User: The target is a bacterial WYL domain-containing protein: MSFNEARQYVGMECTVAWRDRRGDVQERKLFISDVSFVPLYGICLITDYMEIRLDRVVSIRTADEMAQPTAA

The starting antibody Fv, numbered sequentially along each chain, is: VH: QVQLVQSGAEVKKPGASVKVSCKASGYDFTTYIINWMRQAPGQGLEWMGWIGGQSGFPKYADKFQGRVTFTLDTSISTAYMELSRLRSDDTAVYYCARGSFSNGFALAYWGQGTLVTVSS VL: DVVMTQSPLSLPVTLGQPASISCRSSQSLLTSDGTNILHWYLQKPGQSPQLLIYKASNRASGVPDRFSGSGSGTDFTLKISRVEAEDVGVYYCMQRLHLPYTFGQGTKLEIK

A model of the two together, with the target as the first chain:
Amino acid sequence: MSFNEARQYVGMECTVAWRDRRGDVQERKLFISDVSFVPLYGICLITDYMEIRLDRVVSIRTADEMAQPTAA
Amino acid sequence: QVQLVQSGAEVKKPGASVKVSCKASGYDFTTYIINWMRQAPGQGLEWMGWIGGQSGFPKYADKFQGRVTFTLDTSISTAYMELSRLRSDDTAVYYCARGSFSNGFALAYWGQGTLVTVSS
Amino acid sequence: DVVMTQSPLSLPVTLGQPASISCRSSQSLLTSDGTNILHWYLQKPGQSPQLLIYKASNRASGVPDRFSGSGSGTDFTLKISRVEAEDVGVYYCMQRLHLPYTFGQGTKLEIK
Repeated sequence: MSFNEARQYVGMECTVAWRDRRGDVQERKLFISDVSFVPLYGICLITDYMEIRLDRVVSIRTADEMAQPTAA
Repeated sequence: QVQLVQSGAEVKKPGASVKVSCKASGYDFTTYIINWMRQAPGQGLEWMGWIGGQSGFPKYADKFQGRVTFTLDTSISTAYMELSRLRSDDTAVYYCARGSFSNGFALAYWGQGTLVTVSS
Repeated sequence: DVVMTQSPLSLPVTLGQPASISCRSSQSLLTSDGTNILHWYLQKPGQSPQLLIYKASNRASGVPDRFSGSGSGTDFTLKISRVEAEDVGVYYCMQRLHLPYTFGQGTKLEIK
């Protein structure tokens, strides 16, 4: 996911899936307050929970995307 | 049991600096962002900014930019807020707070507060 | 900055009676996915703020069901169905949608 793609979610509450430091996939409904460069960590989602490295993000889905079945 | 325990009250003169500590326990300190607020006596609450628990990278409210510094010492699970060039209207109780997963990450865990009095 | 305006600022109430506190924001607090990023806190005398309601209408863990929140967009209400002595303190609304995060001025609830 690119920086520009991620920035479109700023100001939104989304379901974010990401790999934690142990390599386990976490999934949570988070408010995305910013996307910015964080020294030594690179580009991160800044949330009301924690900073999430963009290179570890598996998916970001809005409420509309979560409500819609995957097209065949 | 998540706890945030802050350093004790301080009395300072105008022009000085103050550094308030916030020691966390009961969770992985690097997992959560720490927010800082203050409350002048008899007044409402004011958000000062936040610091990332992993990176130590801060965000400051514009009002405090240039006077406040947030830092971490992850080895002792402690966040710090330093406010410089103190003036009398900086007299307040200063709070650290953390979001709660079970409460939609709203700030549910607050330190006990640190009174900083600035007087000549 | 988003200005949060509470009403009333002082609220004397008889024990057992209902109470209602209004909070108005200068900008909408409604996200595009329909969530209001508005929280309510109680600060009891000599204590830190404690979370009562998050996202306009959800009771925080351990908060009695006599507390309820409602509203959307710019107008929000906190209600206490029957005021008890332990409810004394200052109530604040807080918005977390727009930086900087801002609080209302507070509503001091007192028993008559």

Advisor: Every structure and binding change here comes from a computational model, not from measurement.

User: What would you expect VH I33D/F57Y to do to binding?

Advisor: Probably weaken it, by the prediction. In the starting design, VH I33 in CDR-H1 lies against target Y49 and M50, and VH F57 in CDR-H2 against target V38 and P39. The variant cannot be placed reliably, so its contacts are unknown. Burying a charge at 33 may be costly, but either mutation could be responsible. The starting design remains the template.

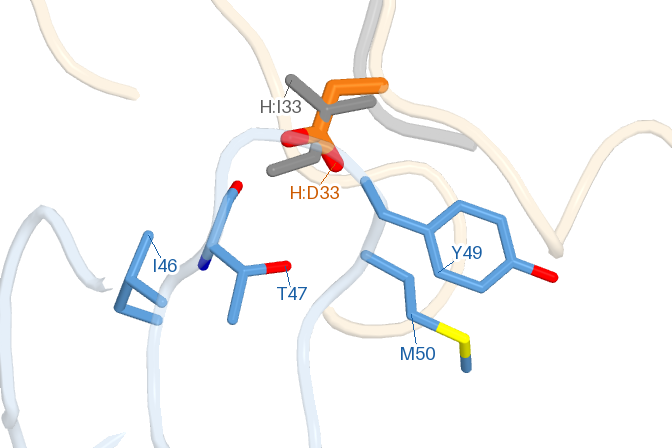
VH I33D laid onto the earlier pose near target Y49 and M50, with the old side chain gray, the new one orange and target residues blue. Only one of the repeated predictions is pictured each time, with dashes for its possible hydrogen bonds; the description keeps to bonds found in a majority of the models.

User: Say whether VH I33L/VL D33K raises binding.

Advisor: It does in the model, and this variant becomes the template. The pose shifts: VH L33 meets target I46, T47 and D48, and its backbone hydrogen bond moves from target Y49 to D48. In CDR-L1, VL D33 sits near the like charge of target E13, whereas the lysine reaches target M12 and T62 and forms a salt bridge with E65. Better fit and relief of repulsion may both contribute.

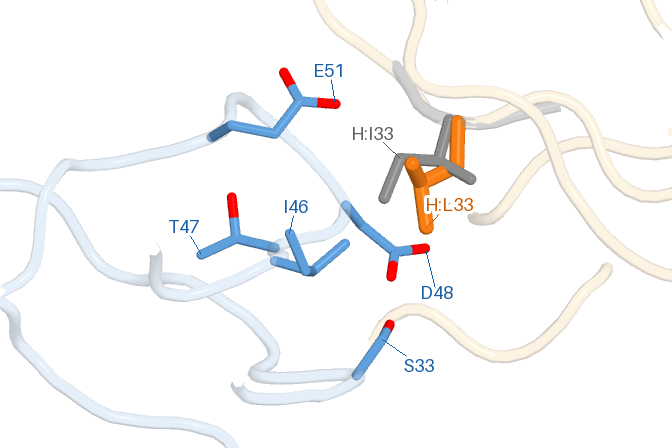
VH I33L near target I46, T47 and D48, with the old binder laid onto the new pose.

User: Characterise the binding outcome of VH T31F/G52P.

Advisor: Improved predicted binding, so both mutations join the template. VH F31 keeps threonine's contact with target Y49 and adds a backbone hydrogen bond with M50. VH P52 rests against target E51, which glycine only grazes. Elsewhere, VH Y32 regains target Y49, VH S55 regains target Y41, and VL I37 meets target F31. The larger residues may fill the interface better, though their effects cannot be separated.

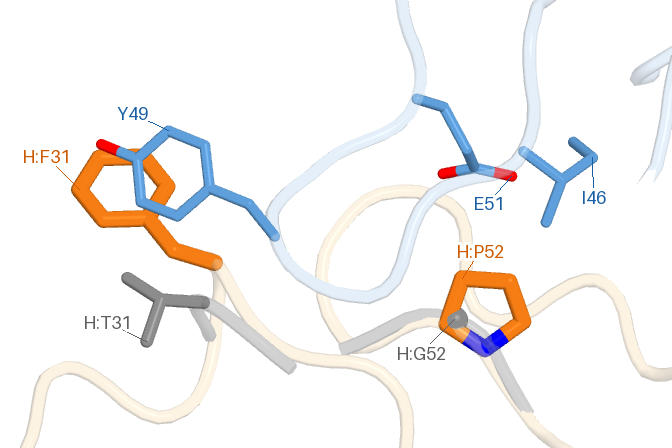
VH T31F/G52P with target I46, Y49 and E51.

User: Does VH S55D tend to improve or spoil binding?

Advisor: It is predicted to spoil it badly. VH S55 in CDR-H2 touches target Y41 and hydrogen-bonds to E51 through both backbone and side chain. No dependable pose emerges for the variant, but aspartate would plausibly be repelled by that glutamate.

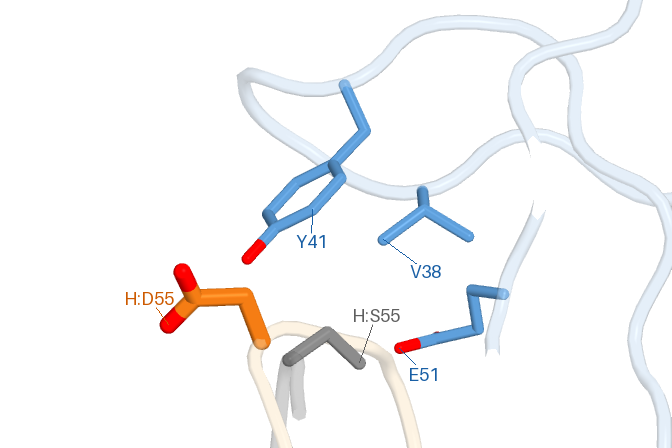
VH S55D laid onto the earlier pose beside target V38, Y41 and E51.

User: If we introduce VH F101S, should we expect the binder to improve?

Advisor: No, expect no meaningful change. VH F101 in CDR-H3 leans on target R28 and Y49, while serine makes no lasting contact. The ring apparently contributes little, though the template keeps it.

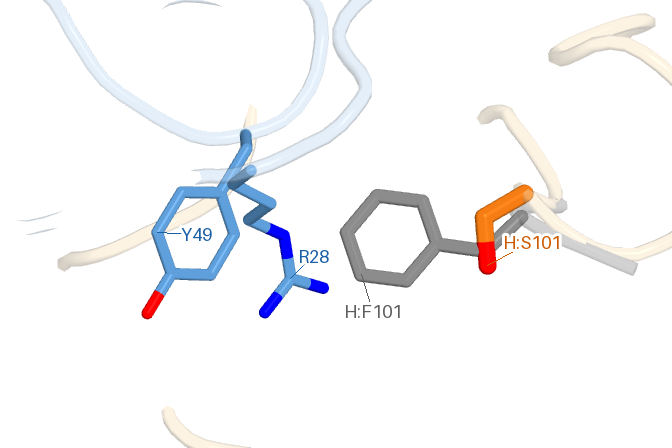
VH F101S with target R28 and Y49.

User: Should I expect VH F57L to boost binding?

Advisor: No, expect a steep decline. VH F57 sits against target P39, but leucine finds no stable partner, and VH S55 also loses target Y41. Aromatic rings pair well with proline, and this one may hold the edge of CDR-H2 in place.

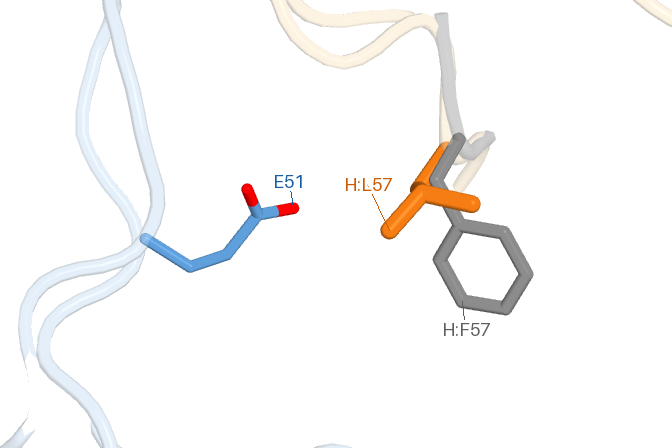
VH F57L near target E51, with the old binder laid onto the new pose.

User: What, if anything, would VH L33T do to binding strength?

Advisor: The model suggests it weakens it. Threonine keeps leucine's contacts with target D48 and adds a hydrogen bond to that residue's backbone. However, VH Y32 loses target Y49 and VH W50 loses target D34. New contacts, including VH Q54 with target Y49, apparently fail to compensate. Leucine may position its neighbours better.

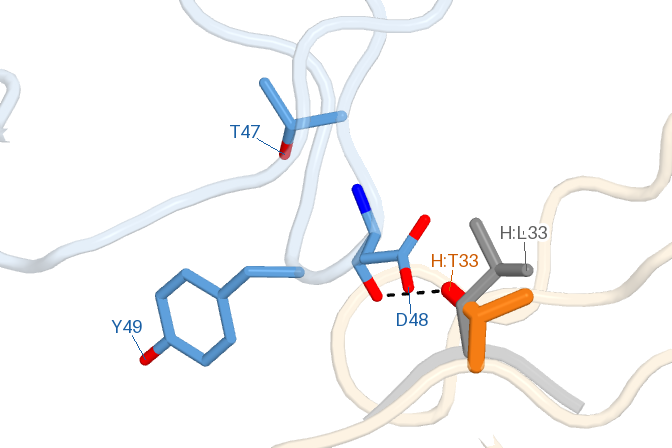
VH L33T near target T47, D48 and Y49, with the old binder laid onto the new pose.

User: Does VH Y32A/F105Y raise binding?

Advisor: It doesn't; predicted binding is flat, and the template stands. Alanine gives up the side-chain contact and backbone hydrogen bond of VH Y32 with target Y49, and VH L33 loses its backbone bond with target D48. In CDR-H3, VH F105 touches target E13, K29, L30, F31 and D48. Tyrosine retains L30, F31 and D48 and hydrogen-bonds to the K29 backbone. The mutations may each be neutral, or they may cancel.

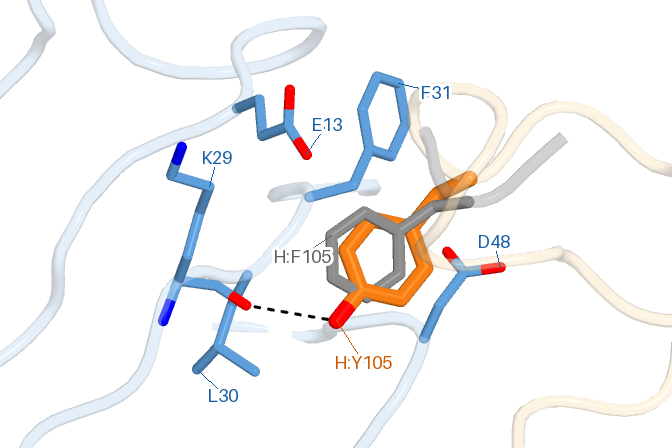
VH F105Y with target E13, K29, L30, F31 and D48.

User: How would you characterise the outcome of VH L33T/P52W?

Advisor: Severely impaired binding, as computed. The template holds target D48 with VH L33 and target E51 with VH P52, while the variant has no trustworthy pose. Since VH L33T alone does less harm, tryptophan probably adds to the damage, perhaps by crowding a space that accepts glycine or proline.

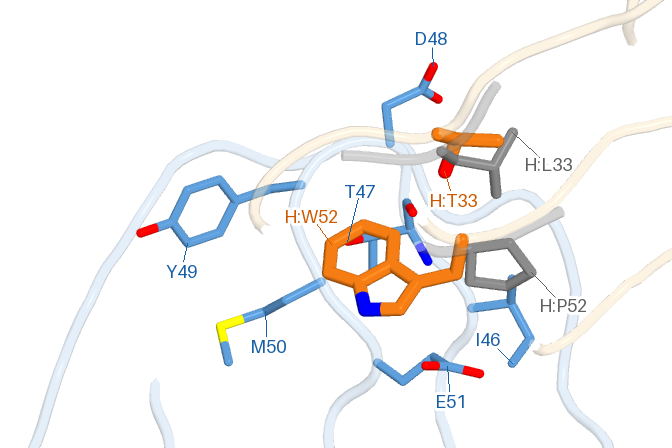
VH L33T/P52W laid onto the earlier pose along target I46 to E51.

User: Is VH L33D/P52G likely to improve binding or spoil it?

Advisor: It is expected to spoil it greatly. The model cannot settle on a placement, so what becomes of the contacts with target D48 and E51 is unclear. Glycine at VH 52 is tolerated in earlier templates, whereas both variants with aspartate at VH 33 fare poorly. That suggests an acid is unwelcome near target D48, although neither variant isolates it.

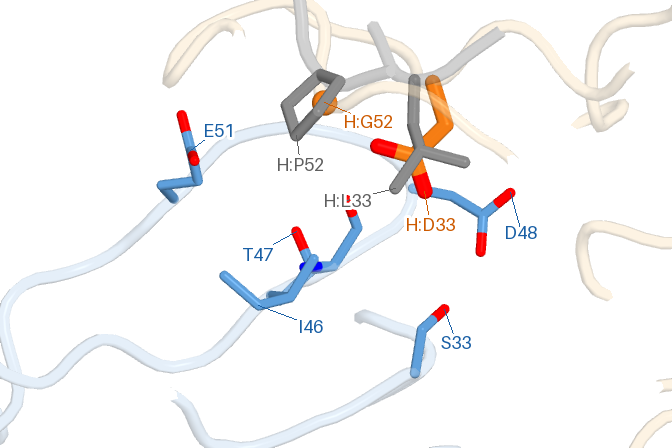
VH L33D/P52G laid onto the earlier pose near target I46, T47, D48 and E51.

User: With VH L33H/S55R, should the binder improve?

Advisor: No, expect a decline. VH H33 preserves leucine's contacts with target D48 and adds hydrogen bonds to the backbone of T47 and D48. VH R55, however, loses serine's hold on target Y41 and E51. As with VH L33T, VH Y32 parts from target Y49 and VH W50 from target D34, so both mutations may carry a cost despite some new contacts nearby.

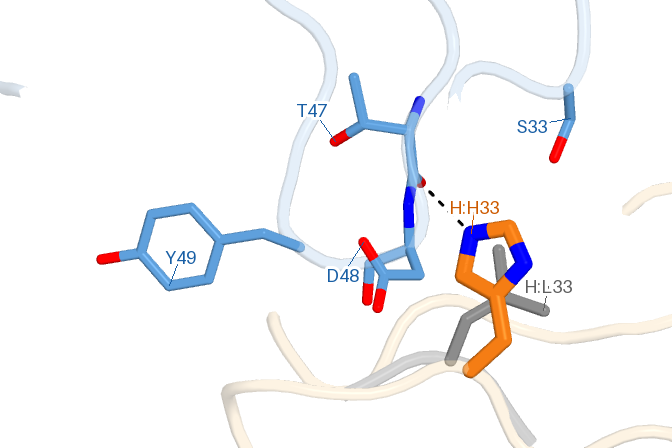
VH L33H near target T47, D48 and Y49, with the old binder laid onto the new pose.

User: Is a boost likely from VH F105R?

Advisor: No, a large drop is predicted. Arginine forms salt bridges with target E13 and D48 and still touches F31, but it loses the ring's contact with L30. VH L33 also lets go of target D48, and VL I37 of target F31. Since the tyrosine variant holds level, this site seems to prefer an aromatic ring even to a complementary charge.

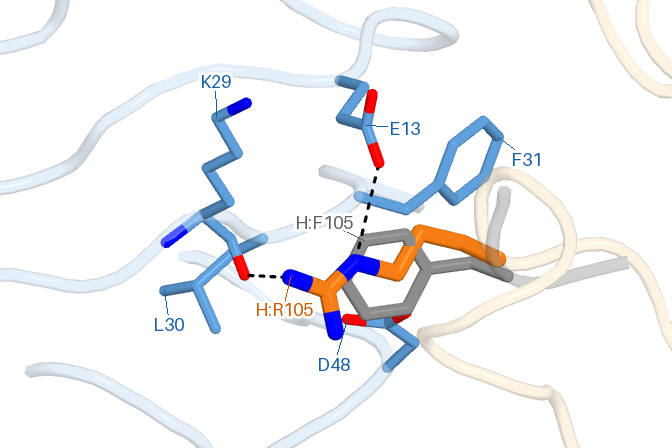
VH F105R with target E13, K29, L30, F31 and D48.

User: What do you expect from VH S55N/VL I37S?

Advisor: Probably weaker binding, according to the model. VH N55 keeps a hydrogen bond to target E51 but lacks serine's backbone bond to it and the contact with Y41. VL I37 lies against target F31, whereas VL S37 merely brushes target G11. VH Y32 also loses target Y49, and VH Q54 its bond to target E51. Either mutation could account for the decline.

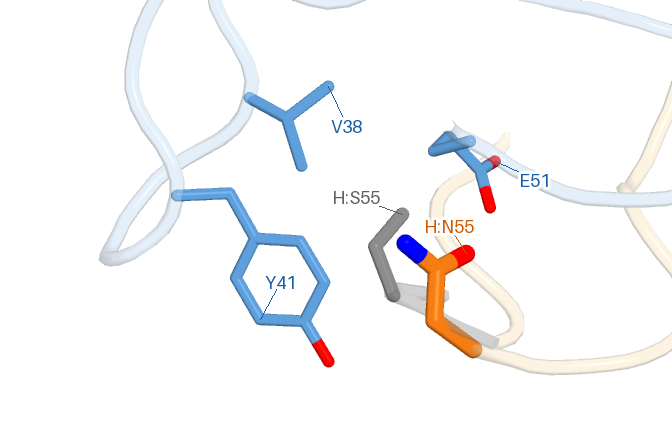
VH S55N with target V38, Y41 and E51.

User: Say whether VH Y32I/S55H raises binding.

Advisor: It doesn't; it lowers predicted binding. VH I32 loses tyrosine's grip on target Y49 and only skims D48. VH H55 hardly reaches target E51, giving up serine's hydrogen bonds and its contact with Y41. The pattern fits a need for serine at VH 55, though the isoleucine may share the blame.

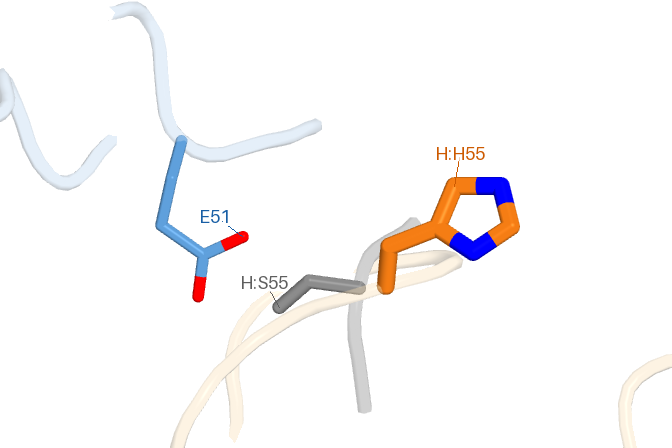
VH S55H near target E51, with the old binder laid onto the new pose.

User: Characterise the outcome of VL S32H.

Advisor: Improved binding in the prediction, making this the template. VL S32 in CDR-L1 scarcely meets target M12, while histidine settles against it. The ring probably offers the methionine a broader surface than serine can.

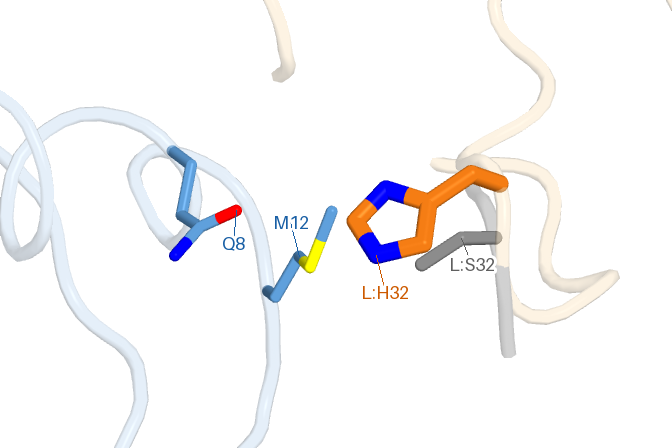
VL S32H with target Q8 and M12.

User: Which design is best overall?

Advisor: The one carrying VH T31F/I33L/G52P and VL S32H/D33K: VH: QVQLVQSGAEVKKPGASVKVSCKASGYDFTFYLINWMRQAPGQGLEWMGWIPGQSGFPKYADKFQGRVTFTLDTSISTAYMELSRLRSDDTAVYYCARGSFSNGFALAYWGQGTLVTVSS VL: DVVMTQSPLSLPVTLGQPASISCRSSQSLLTHKGTNILHWYLQKPGQSPQLLIYKASNRASGVPDRFSGSGSGTDFTLKISRVEAEDVGVYYCMQRLHLPYTFGQGTKLEIK

It is predicted to bind far better than the starting design, with moderate confidence in the modelled interface.

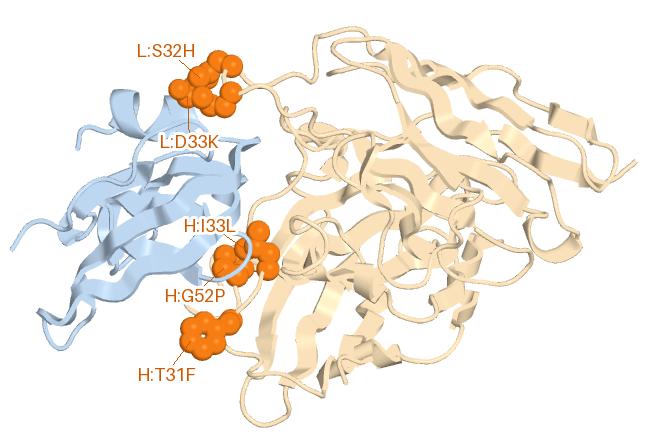
The final complex, with the target pale blue, the binder pale orange and side chains that differ from the start as orange spheres.

User: What does this target want from a binder?

Advisor: The predictions most clearly favor a small hydrogen-bonding serine at VH 55 beside target E51, phenylalanine at VH 57 against target P39, and an aromatic ring at VH 105 over target L30 and F31. They also favor leucine at VH 33 along target T47 and D48, and histidine at VL 32 against target M12.

Phenylalanine at VH 31 by target Y49, proline at VH 52 by target E51 and lysine in place of the acid at VL 33 all belong to improved variants, though none is tested alone. The ring at VH 101 appears dispensable.

The predictions argue against acids near target D48 and E51, polar replacements at VH 33, bulky residues at VH 52 or 55, and trading the ring at VH 105 for salt bridges.